User: How can a nanobody grip a helical surface where nonpolar side chains lie between charged ones? The target is an HPt domain-containing protein from Gammaproteobacteria.

Target: MNAVMKVIDKDLALQRAGGNAQLAAELFTMLLRELPQQRAGIEAALAAGDYPALQHLVHKLNGSATYCGVPALKAAADSLESALKRGETGVAVSGVATIVEEIERVLRQAA

Starting nanobody: DVQLVESGGGLVQPGGSLRLSCAASESIPSDVPLAWYRQGPGEQRELVAVIFDGGITLYADSVKGRFTISRDNAKNMVYLLMSNLRPEDTAVYYCNRLAGRPWGQGTQVTVSS

In silico complex, binder last:
């Protein structure tokens, strides 16, 4: 139920970059280049049942997404990271599925 | 305002390494992202690397795998470890807070045989 959150929010990206449009675009491009590899790593950590690695990778995605104008992806990463920090590994399959979907949405809209 | 002073640049051959340093005049909170930028001849300044809270980093595609940004909050230092340098890395390198002002003098890196 992410109908109210944007996949890509250019105004938020501009705000996080202090009003610097070139910087906002550079940050977004850096994230775009990382997303396929981050998706693959997150999927691999889940498949291995390696929850410490999964938490580390989701933390990395969550932190970098904060500054790049991707609020739906940010929310998905934040939700799973919070659950993993509480030891709630039972939600990892659904949480990763949501993260993967939001990564794919960002990549599709940026194309 | 916090002043940031870059150093460590120089002339290096292709394939070489350098470590750039950036000294802040006072401590910068750990949750303020710090970045390295560069400006080649006749070009706009571009973002090279950024370090966020918790040590999370992003890199420009042109430097990923070759450059490493790090920070030492106890020493008020930011570093850029540059390896496998290429002629296209030739630029004046600047450090700053993400979206910060003012700019320092920068440090020149020249990669030439």
């Amino acid at each position: 139920m992410n109908a109210v959150m944007k996949v890509i929010d250019k105004d938020l990206a501009l705000q996080r970059a202090g009003g610097n449009a070139q910087l906002a675009a550079e940050l977004f491009t850096m994230l775009l280049r990382e997303l396929p590899q981050q998706r693959a790593g997150i999927e691999a950590a889940l498949a291995a049942g390696d929850y410490p690695a999964l938490q580390h990778l989701v933390h990395k995605l969550n932190g970098s997404a904060t500054y790049c104008g991707v609020p739906a992806l940010k929310a998905a990463a934040d939700s799973l990271e919070s659950a993993l920090k509480r030891g709630e590994t039972g939600v990892a399959v659904s949480g990763v599925a949501t993260i993967v979907e939001e990564i794919e949405r960002v990549l599709r809209q940026a194309a | 305002d916090v002043q940031l002073v870059e150093s460590g640049g120089g002339l290096v051959q292709p394939g070489g390494s350098l470590r750039l340093s950036c000294a802040a005049s006072e401590s910068i909170p750990s949750d303020v992202p710090l970045a390295w930028y560069r400006q080649g001849p006749g070009e706009q300044r571009e973002l090279v690397a950024v370090i966020f809270d918790g040590g999370i980093t992003l890199y420009a595609d042109s430097v990923k795998g070759r450059f490493t940004i790090s920070r030492d909050n106890a020493k008020n230092m930011v570093y850029l470890l540059m390896s496998n340098l290429r002629p296209e890395d030739t630029a004046v390198y600047y450090c700053n807070r993400l979206a910060g002002r003012p700019w320092g003098q920068g440090t020149q890196v020249t990669v030439s045989s």

Model: It has to cover nonpolar surface while leaving charges paired or in water. All structures and binding effects here are computed, not measured. Initially, binder Leu47 and Leu98 lie against target Leu23 and Leu27, binder Pro33 and Phe52 meet target Tyr67, and binder Lys64 forms a salt bridge with target Glu34. Numbering is sequential along each chain, not an antibody scheme.

User: What does Leu98Phe do in CDR3?

Model: It ranks better and becomes the reference. The ring keeps leucine's contacts with target Leu23 and Leu27 and adds Ala17 and Tyr67, probably filling this nonpolar patch more completely. Binder Tyr37 and Phe52 also reach target Leu23 and Leu27, respectively.

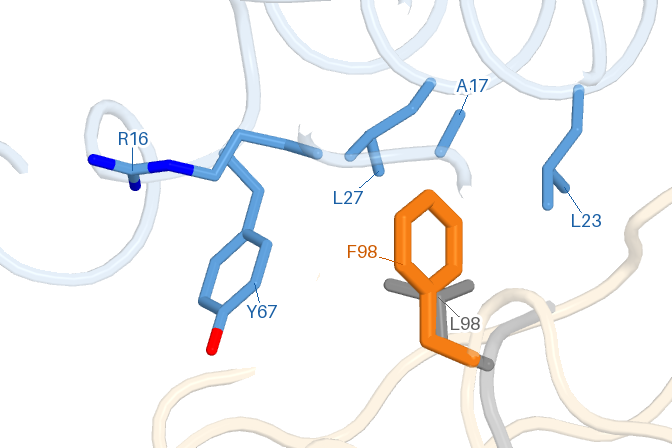
Leu98Phe, with the old side chain gray, the new one orange, and target residues including Ala17, Leu23, Leu27 and Tyr67 blue. Dashes in these pictures mark polar contacts in a single prediction; only those that persist from model to model count as bonds in the text.

User: And Ile56Phe in CDR2?

Model: It is predicted to be harmless, without benefit, so isoleucine stays. Both side chains touch target Lys60 and Ser64, while the ring exchanges His59 for Gln38, apparently an even trade.

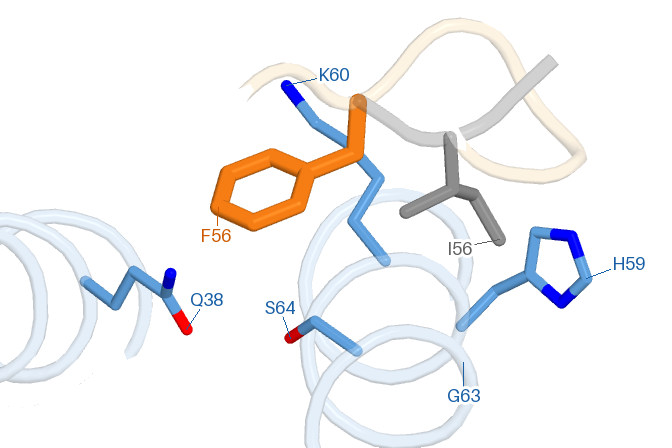
Ile56Phe near target Gln38, His59, Lys60 and Ser64.

User: What about Asp31Glu in CDR1?

Model: The variant ranks about level, and the reference stands. Either acid only grazes target Tyr67, so the extra length seems to have little to act on.

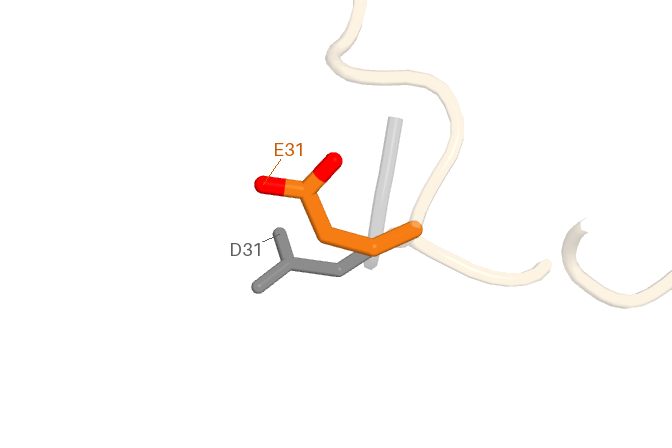
Asp31Glu, with no target residue close enough to draw.

User: How does Phe52Val fare in CDR2?

Model: It comes out far behind in the prediction. Phenylalanine rests against target Leu27, Ser64 and Tyr67, whereas the variant cannot be placed reliably. Short, branched valine may lack the necessary reach.

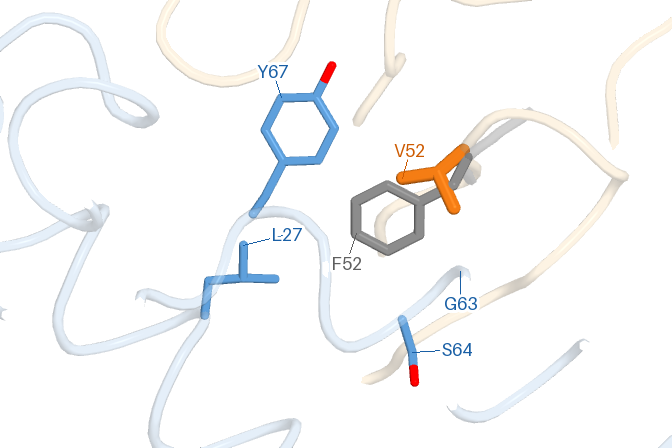
Phe52Val laid onto the reference pose, beside target Leu27, Ser64 and Tyr67.

User: What happens with Pro33Glu + Leu58Phe?

Model: The pair ranks far worse. In the reference, CDR1 Pro33 touches target Tyr67, and CDR2 Leu58 meets target Met30, Glu34 and Ser64. The variant has no dependable binding arrangement. Added charge or added bulk could be responsible, but their effects cannot be separated.

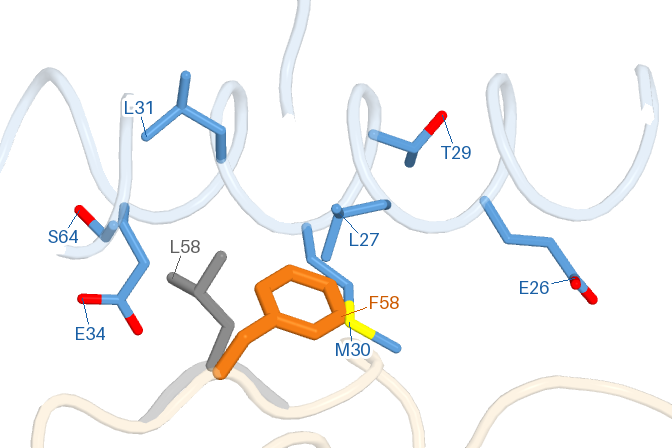
Leu58Phe from this pair, laid onto the reference pose near target Met30, Glu34 and Ser64.

User: And Gly54Lys in CDR2?

Model: The ranking hardly moves, so glycine stays. Lysine turns a glancing contact with target His59 into real packing, but brings its positive charge near target Lys85. The two effects may cancel.

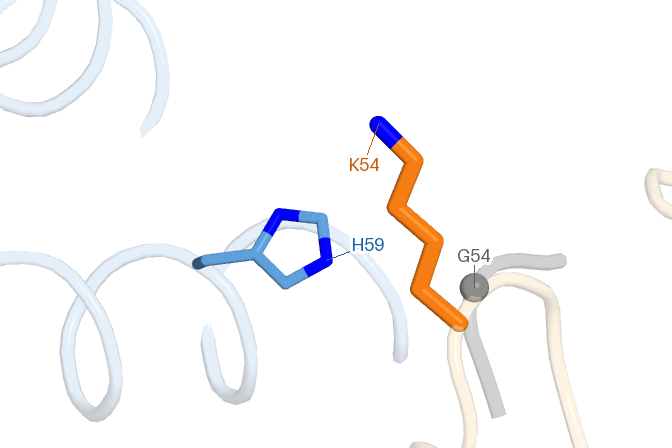
Gly54Lys beside target His59.

User: What does Leu58Met do?

Model: The modelled interface deteriorates. Methionine keeps target Met30 and reaches Leu31, but gives up Glu34 and Ser64. Although also nonpolar, its flexible, unbranched chain may fit less snugly than leucine.

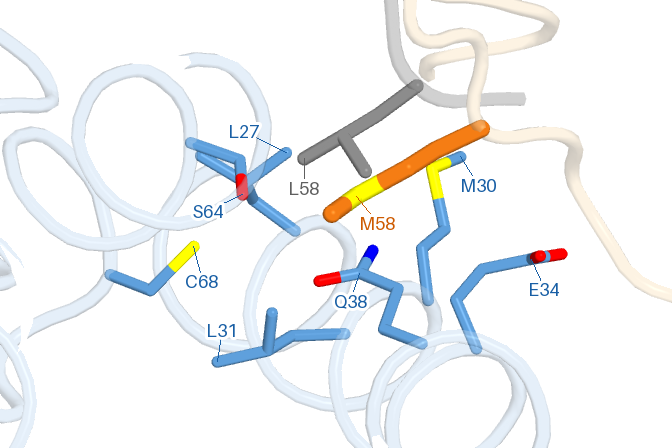
Leu58Met among target Met30, Leu31, Glu34 and Ser64.

User: How about Gly55Asp in CDR2?

Model: It comes out ahead in the prediction and joins Phe98 in the reference. Neither residue makes a consistent target contact in this comparison, so the contacts leave the gain unexplained.

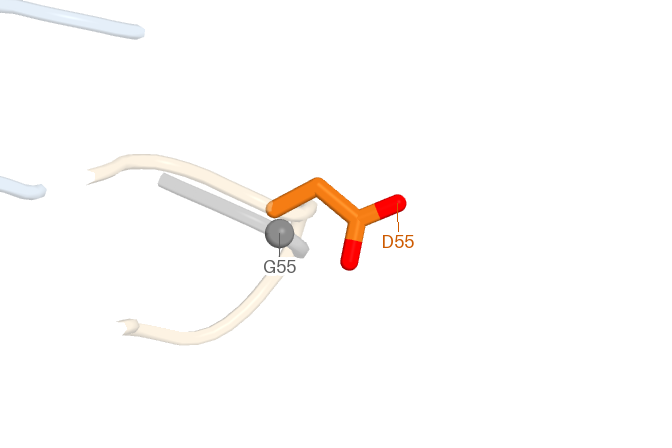
Gly55Asp, with no target residue near enough to show.

User: And Leu58Thr?

Model: This variant ranks far worse. Leucine's packing against target Met30, Leu31, Glu34 and Ser64 gives way to a hydrogen bond with Glu34, and binder Ile56 loses target Ser64. A polar bond that competes with water probably cannot repay the lost packing.

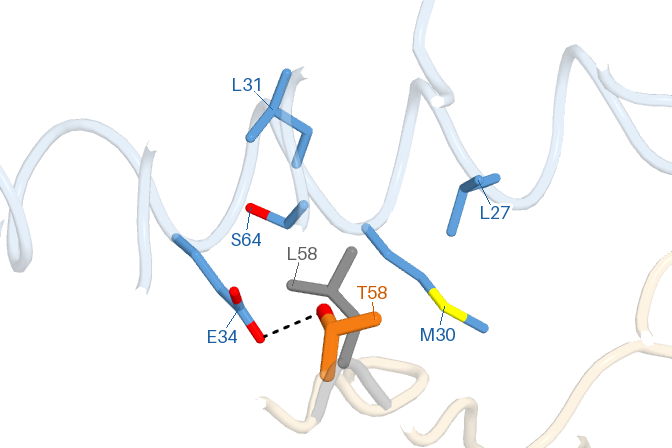
Leu58Thr near target Met30, Leu31, Glu34 and Ser64.

User: What follows from Phe98Gly?

Model: It is predicted to be very harmful. The ring's contacts with target Ala17, Leu23, Leu27 and Tyr67 vanish, and glycine merely brushes Asn20. The nanobody shifts, moving its Pro33 from target Tyr67 to Ala17 and Leu23, which suggests that the ring anchors the pose.

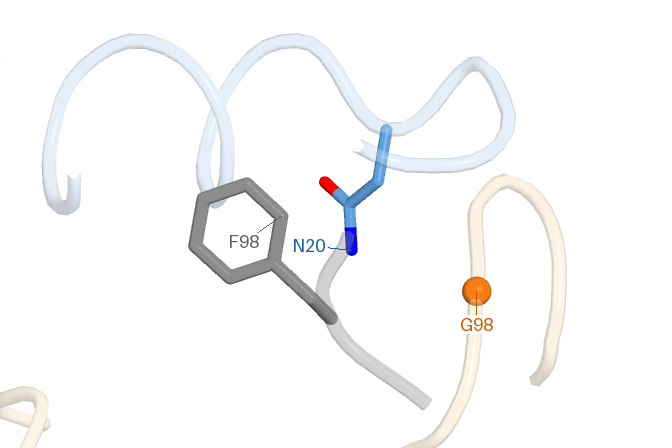
Phe98Gly near target Asn20, with the old binder laid onto the new pose.

User: What about Val50Tyr + Phe98Tyr?

Model: The modelled interface improves, and both mutations enter the reference. Position 50 in CDR2 still touches target Leu27, and Tyr98 keeps phenylalanine's partners. Elsewhere, binder Phe52 moves from target Leu27 and Ser64 to Gly63 and Thr66, while binder Asp61 gains a salt bridge with target Arg33. The added bulk may reseat neighboring side chains, but neither tyrosine can be credited alone.

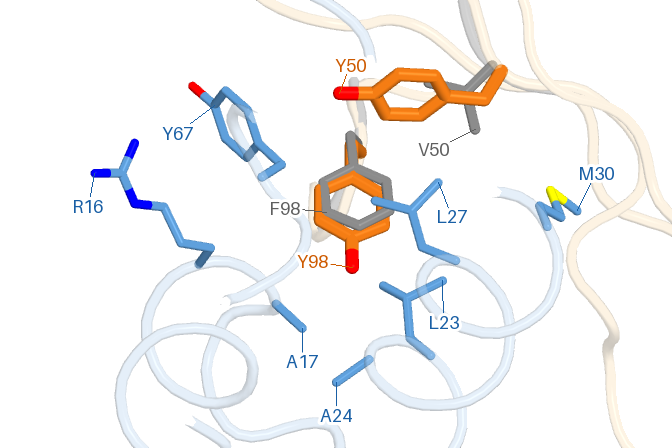
Val50Tyr + Phe98Tyr against target Ala17, Leu23, Leu27 and Tyr67.

User: How does Pro33Ala + Tyr98Glu compare?

Model: It falls far behind in the prediction. Both original residues touch target Tyr67, and without them no convincing pose emerges. Burying glutamate beside target Leu23 and Leu27 would probably be costly, though losing proline may also matter.

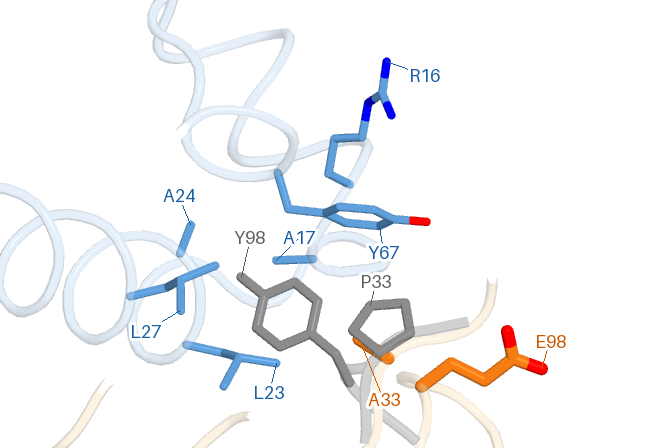
Pro33Ala + Tyr98Glu laid onto the reference pose, near target Leu23, Leu27 and Tyr67.

User: And Tyr50Ala + Tyr59Lys in CDR2?

Model: Together they rank far worse. Alanine scarcely reaches target Leu27, and position 59 only skims target Met30 either way. Binder Phe52 loses target Gly63 and Thr66, and binder Asp61 loses its salt bridge. This fits Tyr50 supporting that arrangement, although the lysine could contribute to the loss.

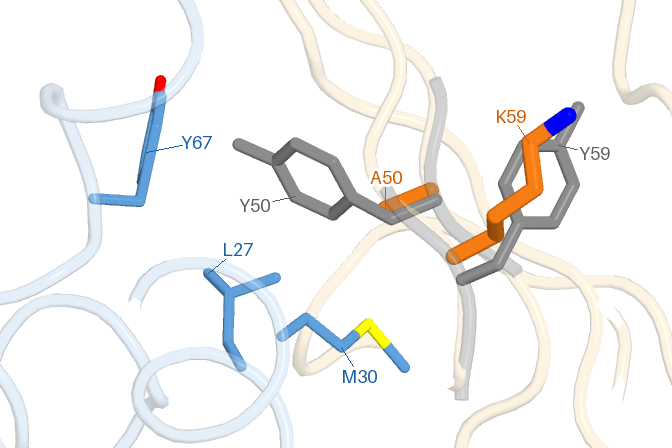
Tyr50Ala + Tyr59Lys beside target Leu27, Met30 and Tyr67.

User: What does Pro33Ser do?

Model: The modelled interface deteriorates sharply. Serine still touches target Tyr67, binder Tyr50 now does too, and binder Phe52 loses target Thr66. These small changes hardly explain the drop. Proline's rigid ring may hold CDR1 in a useful shape.

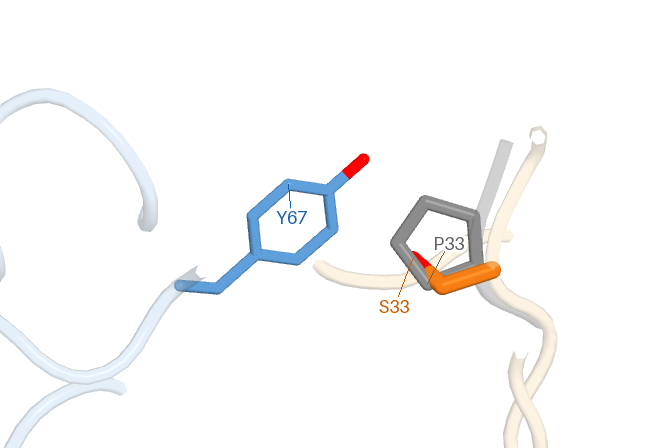
Pro33Ser against target Tyr67.

User: How about Ile56Leu + Tyr98Thr?

Model: The combination is predicted to be very harmful. Binder Ile56 normally meets target His59, Lys60, Gly63 and Ser64, but the variant finds no reliable placement. Threonine is probably too small and polar for Tyr98's patch, yet the altered branching at 56 cannot be ruled out.

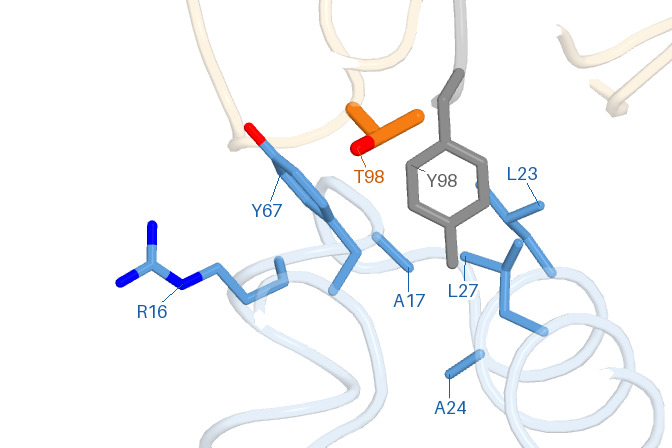
Tyr98Thr from this pair, near target Ala17, Leu23, Leu27 and Tyr67.

User: What happens with Leu58Glu + Tyr98Met?

Model: It ranks far worse. Glutamate hydrogen-bonds to target Ser64, but abandons Leu27 and Met30 and sits near the negative Glu34. Methionine keeps target Leu27 and Tyr67 while losing Ala17 and Leu23. Charge repulsion and thinner packing could both contribute.

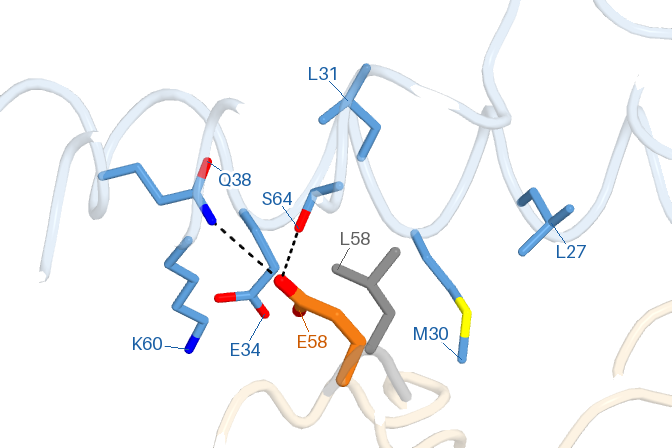
Leu58Glu from this pair, among target Leu27, Met30, Glu34 and Ser64.

User: And Phe52Leu?

Model: It comes out about even in the prediction, so phenylalanine stays. Leucine keeps target Gly63 and loses Thr66. A sufficiently long nonpolar side chain may be enough here, although the valine result comes from a reference with different Phe52 contacts.

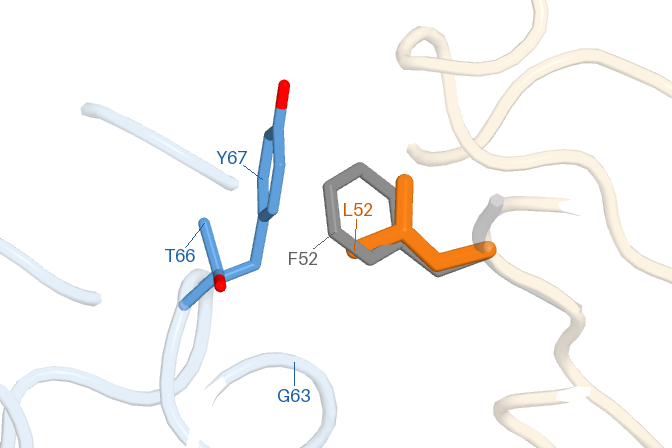
Phe52Leu beside target Gly63, Thr66 and Tyr67.

User: Which design is best overall?

Model: Val50Tyr + Gly55Asp + Leu98Tyr ranks far better than the start, with a confidently predicted interface. In this model, binder Asp55 makes a backbone hydrogen bond with target Lys60.

Final nanobody: DVQLVESGGGLVQPGGSLRLSCAASESIPSDVPLAWYRQGPGEQRELVAYIFDGDITLYADSVKGRFTISRDNAKNMVYLLMSNLRPEDTAVYYCNRYAGRPWGQGTQVTVSS

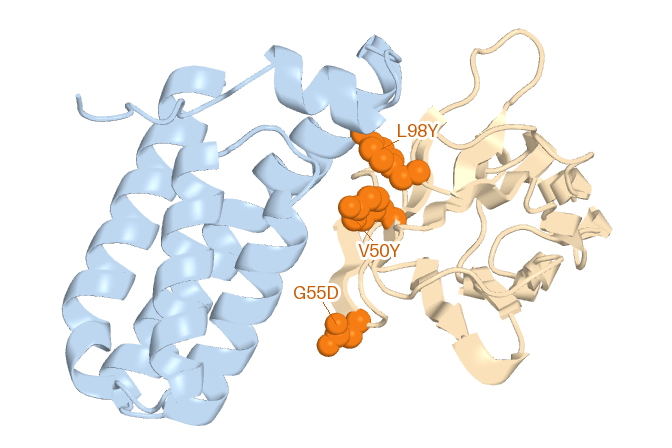
The final complex, with the target pale blue, the binder pale orange and the side chains that differ from the start as orange spheres.

User: What does this target want from a binder?

Model: The predictions favor an aromatic ring at binder position 98, covering target Ala17, Leu23, Leu27 and Tyr67. They also favor proline at 33, leucine at 58, and sizeable nonpolar side chains at 52 and 56. Aspartate is preferred to glycine at 55, while Tyr50 is supported only as part of a pair.

In the modelled framework, Leu47 adds nonpolar packing, and Asp61 and Lys64 pair with target Arg33 and Glu34, though no variant tests them. Binder positions 31 and 54 tolerate the changes tried.

The predictions argue against stripping the side chain from 98, shortening 52 to valine, replacing Pro33, or trading Leu58's packing for a polar bond. Acids at 33, 58 and 98 also look unfavorable, although each appears only alongside another mutation.